A binder for this site on the HTH merR-type domain-containing protein from Sphingomonas faces a mixed chemical problem: a tryptophan and several aliphatic side chains lie beside positively charged arginines, so oily and charged surfaces must be met together. All structures and binding outcomes here come from a model, not from experiment.

Target sequence: MSDPLGYHEPEAARILGVAPRTLRRWRQNGAVSYSLTPGGRVRYSDEDLRQLRSRMRVSATVGHTMPPMA

Starting design, a 91-residue minibinder: SEEEYLALIEELREAYRRGQYRTVYNQADELALAALLSGNARALQIVMNLINAAETEIRRRRRARGGGEEEEEEEEEEEEEEEEEEEEEED

Changes are always in the binder, and target residues are marked as such. Each mutant is made from and compared with the baseline, the best design so far.

Q: What do Glu79Asp, Glu83Val and Glu86Pro do in helix 4, where only Glu79 grazes the target, at Arg24?

A: The predicted effect is neutral, and the baseline stays. The binder shifts, and none of the new residues makes lasting contact, suggesting that this stretch contributes little.

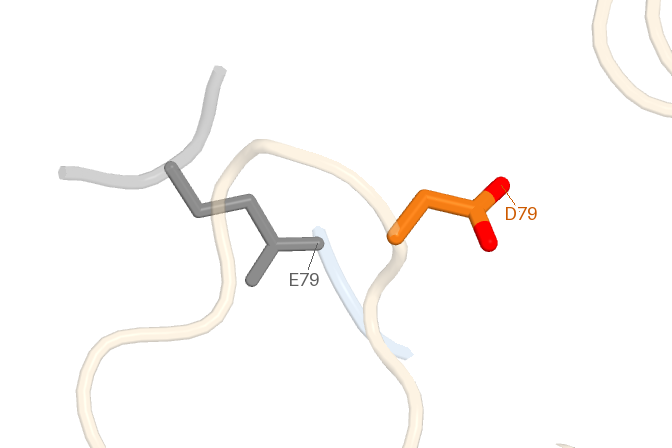
Glu79Asp, with the old binder overlaid on the new pose and no target residue near enough to draw; close-ups show old side chains gray, new ones orange and target residues blue. Only one of the repeated predictions is pictured each time, with dashes for its possible hydrogen bonds; a bond that most other predictions lack is treated as absent in the text.

Q: What about Asn49Arg, Arg62Leu and Glu81Ala, at positions without stable target contacts?

A: Again the prediction hardly moves, so none is kept. The new residues also stay clear, though the pose adjusts and binder Gln45 gains a hydrogen bond to the backbone of target Met56.

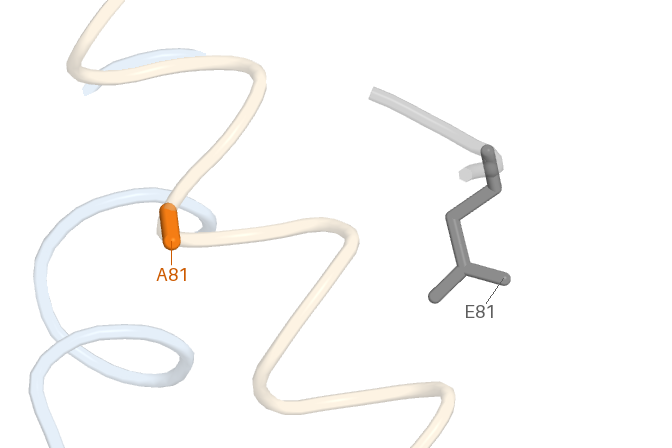
Glu81Ala, with the old binder overlaid on the new pose and no target residue within drawing range.

Q: Leu33 rests on target Trp26 and Asn29, Asn52 hydrogen-bonds to the backbone of target Gly17, and Glu79 brushes target Arg24. What follows from Leu33Arg, Asn52Arg and Glu79Met?

A: The predicted effect is strongly negative, with no reliable placement of the binder. Adding arginines near an arginine-rich surface may be costly, but no single change can be blamed.

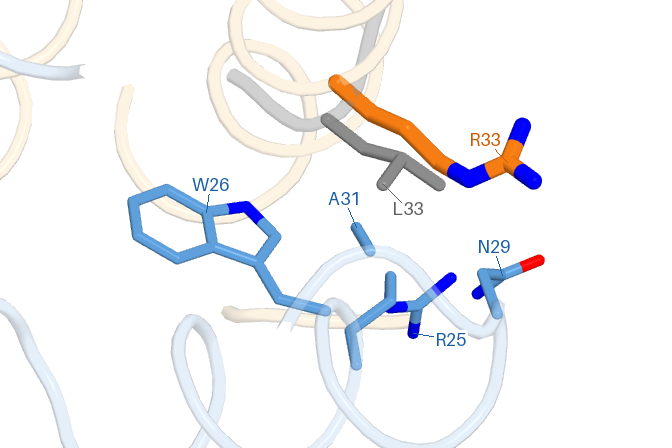
Leu33Arg, overlaid on the baseline pose, with target Arg25, Trp26, Asn29 and Ala31.

Q: And Leu33Tyr alone, replacing that leucine against target Trp26 and Asn29?

A: Its predicted effect is negative. The model cannot settle on a pose, perhaps because the ring is too bulky for the space.

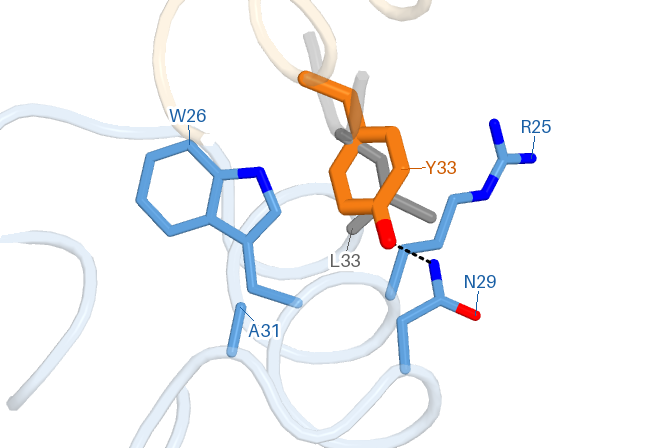
Leu33Tyr beside target Arg25, Trp26, Asn29 and Ala31.

Q: Ala32, in helix 2, just reaches target Trp26. How does Ala32Val fare?

A: The effect is predicted to be negative, and the pose becomes uncertain. Branched valine may crowd the tryptophan, and it generally suits helices less well than alanine.

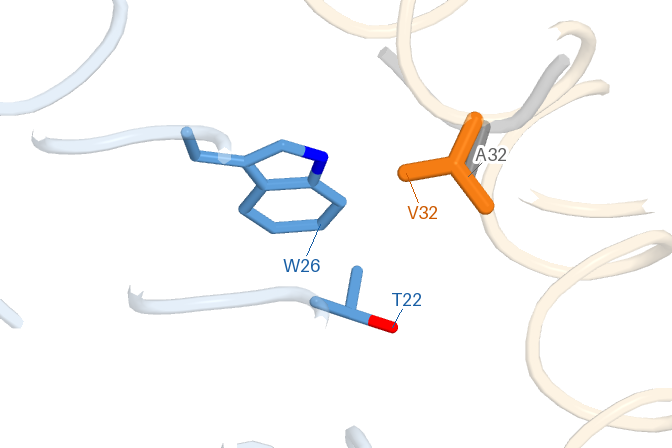
Ala32Val, overlaid on the baseline pose, with target Thr22 and Trp26.

Q: Leu36 sits against target Trp26, Leu52 and Arg55. What does Leu36Phe do?

A: The predicted effect is negligible, so leucine stays. In a shifted pose, the ring keeps those partners and adds target Ala31, Val32 and Met56. Touching more residues need not mean fitting better.

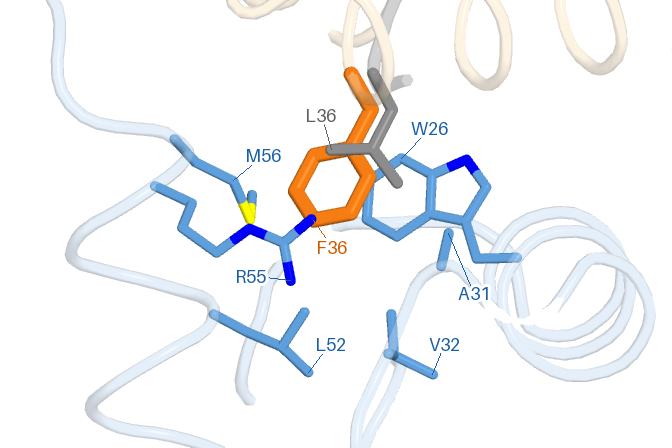
Leu36Phe among target Trp26, Ala31, Val32, Leu52, Arg55 and Met56.

Q: What does Glu30Gln do to a residue that only skims target Arg25?

A: It is neutral in the prediction and is not kept. The pose moves and glutamine finds no regular partner; apparently the charge contributes little in this baseline.

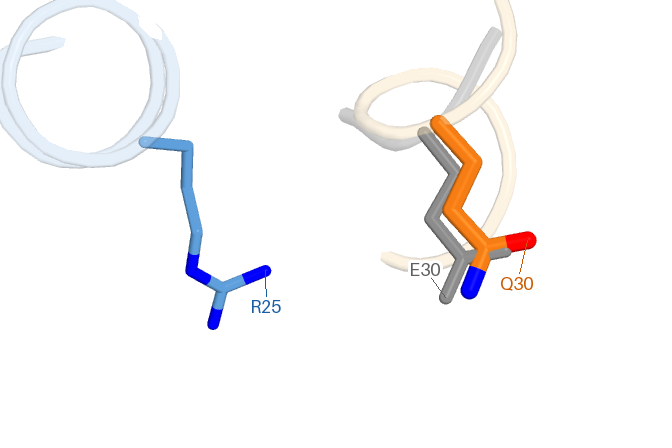
Glu30Gln near target Arg25.

Q: Tyr25, in helix 2, lightly touches target Ala19 and Arg21. What comes of Tyr25Arg?

A: The predicted effect is positive, and this mutant becomes the baseline. The new arginine lies against target Arg21, while binder Asp29 gains packing on target Arg25. Arginines can stack despite their like charges, and Asp29 nearby may offset the repulsion.

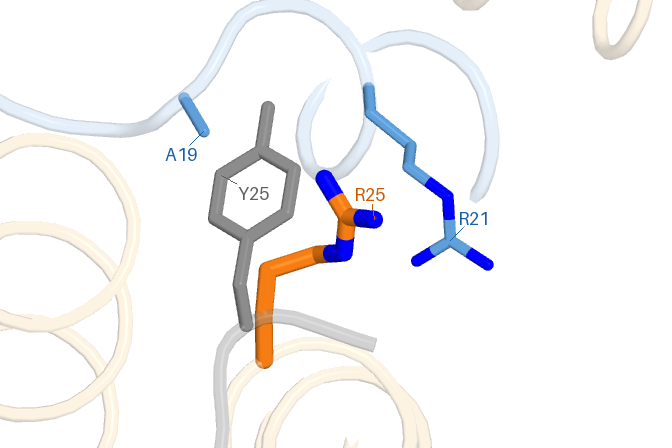
Tyr25Arg with target Ala19 and Arg21.

Q: Asp29 forms a salt bridge with target Arg21, hydrogen-bonds to target Thr22 and leans on target Arg25. Leu33 meets target Trp26 and Asn29, and Asn52 bonds to target Gly17. What about Asp29Glu, Leu33Ser and Asn52Phe?

A: Together they have a negative predicted effect. In a shifted pose, glutamate bridges both target arginines but leaves Thr22, serine hydrogen-bonds to target Asn29 but leaves Trp26, and phenylalanine finds no partner. Binder Leu44 and Met48 also lose packing. These losses probably outweigh the new polar bonds.

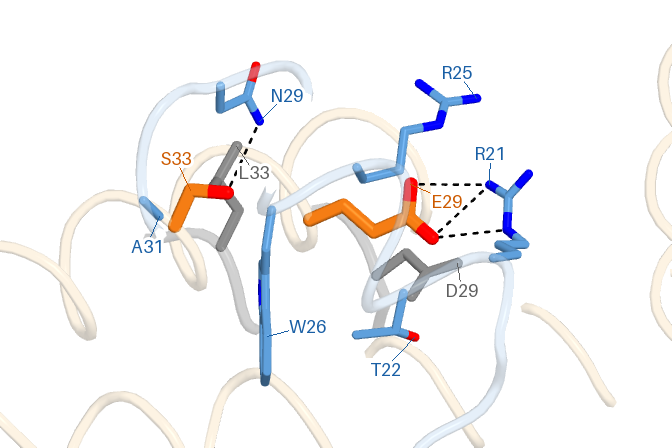
Asp29Glu and Leu33Ser with target Arg21, Thr22, Arg25, Trp26, Asn29 and Ala31.

Q: How does Leu33Val, a shorter side chain facing target Trp26 and Asn29, compare?

A: The predicted effect is negative. Valine keeps both partners and binder Leu36 gains target Ala31, so the contacts offer no explanation. Leucine may simply fit this helical position better.

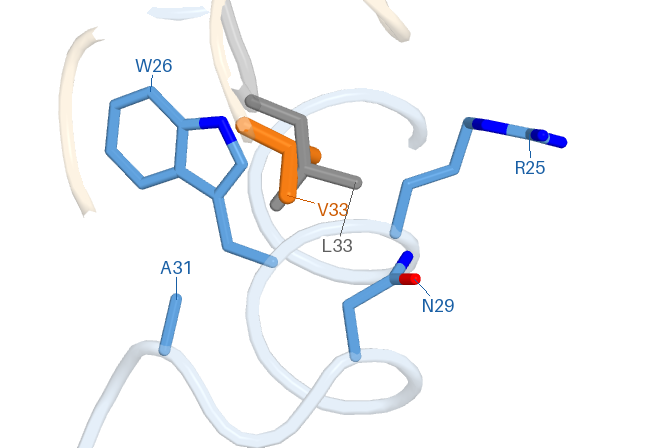
Leu33Val beside target Arg25, Trp26, Asn29 and Ala31.

Q: Binder Arg25 lies against target Arg21, while Glu72 has no partner. What do Arg25Tyr and Glu72Gln do?

A: The pair's predicted effect is negative. The pose shifts and tyrosine again only grazes target Ala19 and Arg21, although binder Asp29 gains a salt bridge to target Arg25. Reversing the earlier beneficial change is the likely cause.

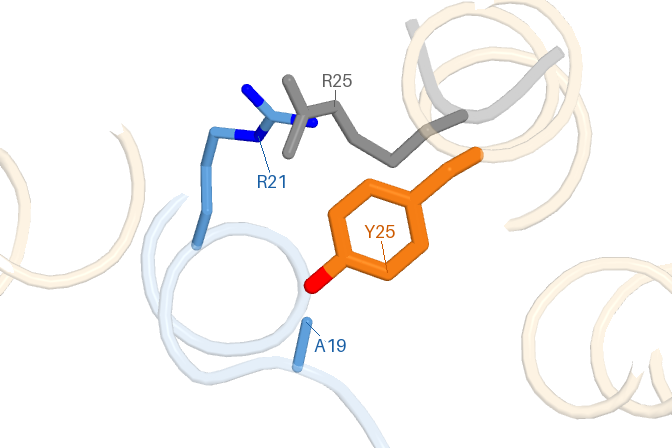
Arg25Tyr with target Ala19 and Arg21.

Q: Leu36 contacts target Trp26, Leu52 and Arg55, Leu37 covers target Ala31, and Glu82 is free. What happens with Leu36Lys, Leu37Ala and Glu82Gln?

A: A large negative effect is predicted, with no trustworthy pose. Putting a charge into an oily patch while trimming its neighbor plausibly disrupts the packing.

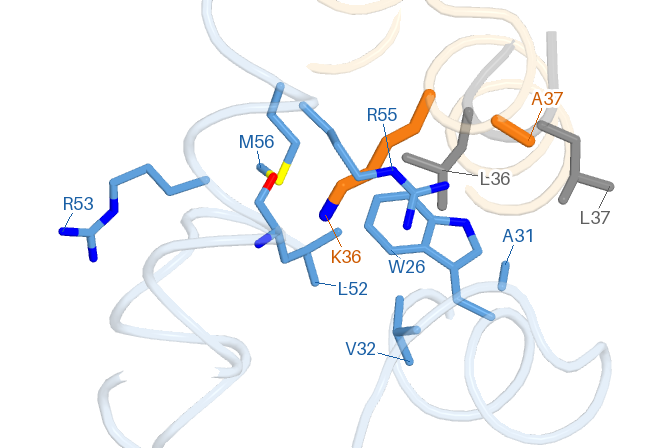
Leu36Lys and Leu37Ala, overlaid on the baseline pose, with target Trp26, Ala31, Val32, Leu52, Arg53, Arg55 and Met56.

Q: What does Leu36Ala do alone, at that same spot against target Trp26, Leu52 and Arg55?

A: The predicted effect is strongly negative, and the binder's placement is again uncertain. Since phenylalanine is tolerated, this position appears to need hydrophobic bulk.

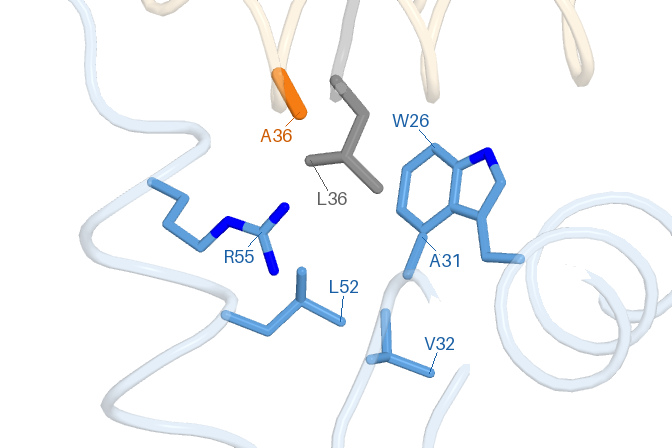
Leu36Ala, overlaid on the baseline pose, with target Trp26, Ala31, Val32, Leu52 and Arg55.

Q: In this baseline, Met48 of helix 3 touches target Val18 and Met56, and Glu82 has no partner. What about Met48Ile with Glu82Ala?

A: Their predicted effect is positive, and both enter the baseline. Isoleucine packs against target Val18 and Trp26, Ala82 stays clear, and binder Glu30 gains a salt bridge to target Arg25. A less flexible side chain on the tryptophan may help, though neither change is tested alone.

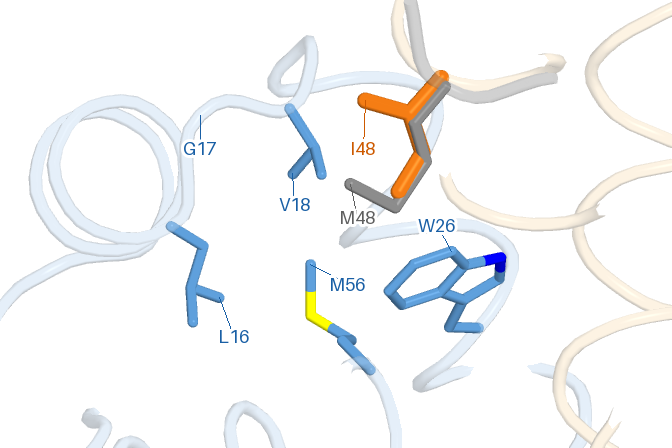
Met48Ile among target Leu16, Gly17, Val18, Trp26 and Met56.

Q: Ile51 skims target Ala19 and Thr22, Glu73 has no partner, and Glu81 now grazes target Arg24. What do Ile51Val, Glu73Leu and Glu81Ser do?

A: The effect is positive in the prediction, and all three carry forward. Valine keeps the same faint contacts and the other two make no lasting ones, leaving the gain unexplained.

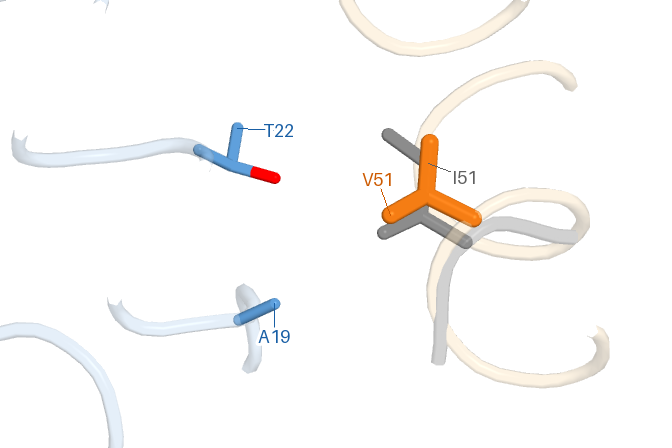
Ile51Val near target Ala19 and Thr22.

Q: Leu36 still meets target Trp26, Leu52 and Arg55, and Glu55 rests on target Ala19. How does Leu36Phe fare with Glu55Arg?

A: The predicted effect is negative. The ring adds target Ala31 and Val32 and the arginine keeps Ala19, but binder Arg25 loses its packing on target Arg21. Extra positive charge is a suspect, although Leu36Phe is neutral alone only in an earlier baseline.

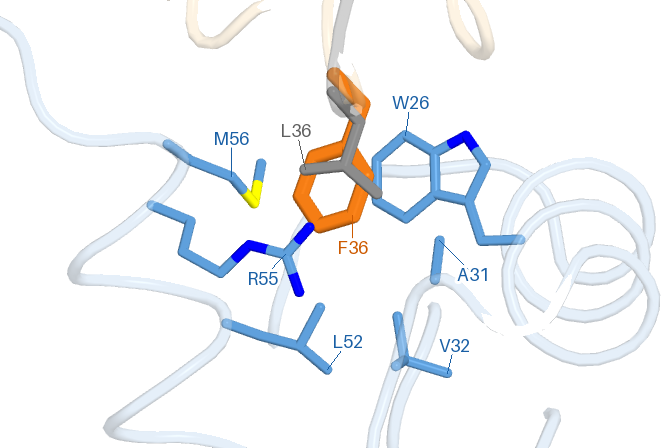
Leu36Phe with target Trp26, Ala31, Val32, Leu52, Arg55 and Met56.

Q: Glu30 now forms a salt bridge with target Arg25. What does Glu30Arg do?

A: A negative effect is predicted. The bridge disappears, with nothing replacing it. Since glutamine is tolerated before the bridge forms, the cost may reflect the lost pairing, new repulsion, or both.

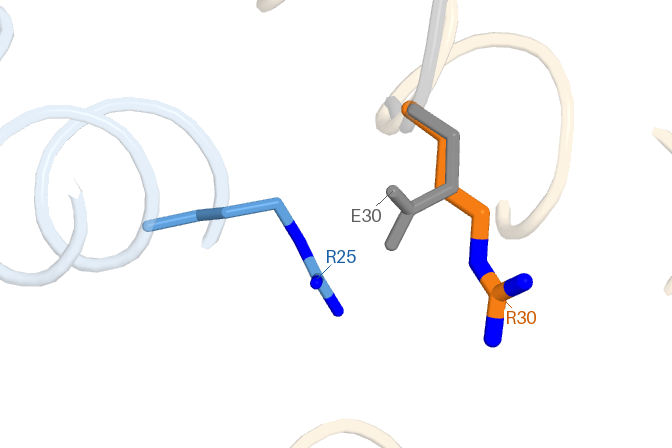
Glu30Arg near target Arg25.

Q: What if Leu36Phe, against target Trp26, Leu52 and Arg55, accompanies Ala54Gly, at a helix 3 position with no lasting contact?

A: The predicted effect is strongly negative. The ring adds target Ala31, Val32 and Met56, and glycine stays clear. The pose shifts, with binder Leu33 gaining target Arg25 and Ile48 losing target Trp26. Glycine may loosen the helix, but its role is not isolated.

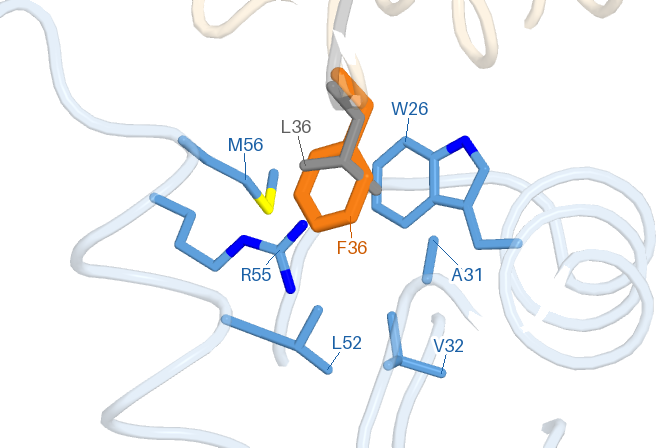
Leu36Phe surrounded by target Trp26, Ala31, Val32, Leu52, Arg55 and Met56.

The best design carries Tyr25Arg, Met48Ile, Ile51Val, Glu73Leu, Glu81Ser and Glu82Ala. Its predicted binding is far better than the starting design's, and its interface is modelled with confidence.

Final sequence: SEEEYLALIEELREAYRRGQYRTVRNQADELALAALLSGNARALQIVINLVNAAETEIRRRRRARGGGEEEELEEEEEEESAEEEEEEEED

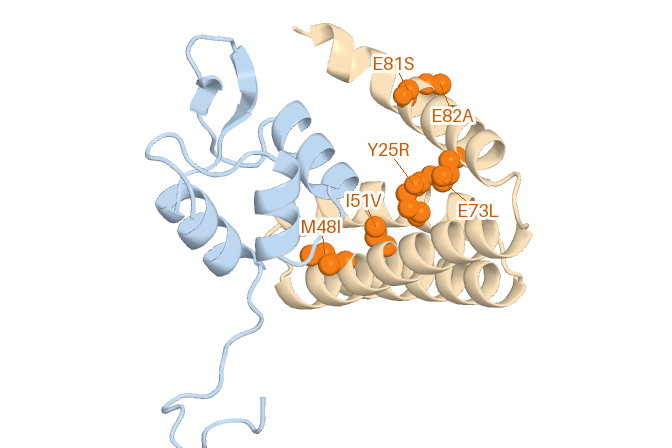
The whole final complex, with the target pale blue, the binder pale orange and side chains differing from the start as orange spheres.

The predictions favor aliphatic side chains from helices 2 and 3 surrounding target Trp26: binder Leu33, Leu36, Leu44 and Ile48. Position 36 needs hydrophobic bulk, though phenylalanine shows no advantage. Position 33 prefers leucine to tyrosine or valine, and position 32 prefers alanine to valine. Binder Leu37 extends the packing to target Ala31, and Ala41 and Arg42 reach target Val58.

On the polar side, the favored design sets binder Asp29 against target Arg21 and Thr22, and Glu30 against target Arg25. Binder Asn26 hydrogen-bonds to target Arg21, and arginine outperforms tyrosine at binder position 25 beside it. Binder Asn52 bonds to the backbone of target Gly17 and Ala19, with Glu55 resting on the latter.

The predictions argue against shrinking Leu36 or making position 30 positive. On the weaker evidence of combined changes, they also disfavor positive charge at binder positions 33, 36, 52 and 55, and glycine at 54.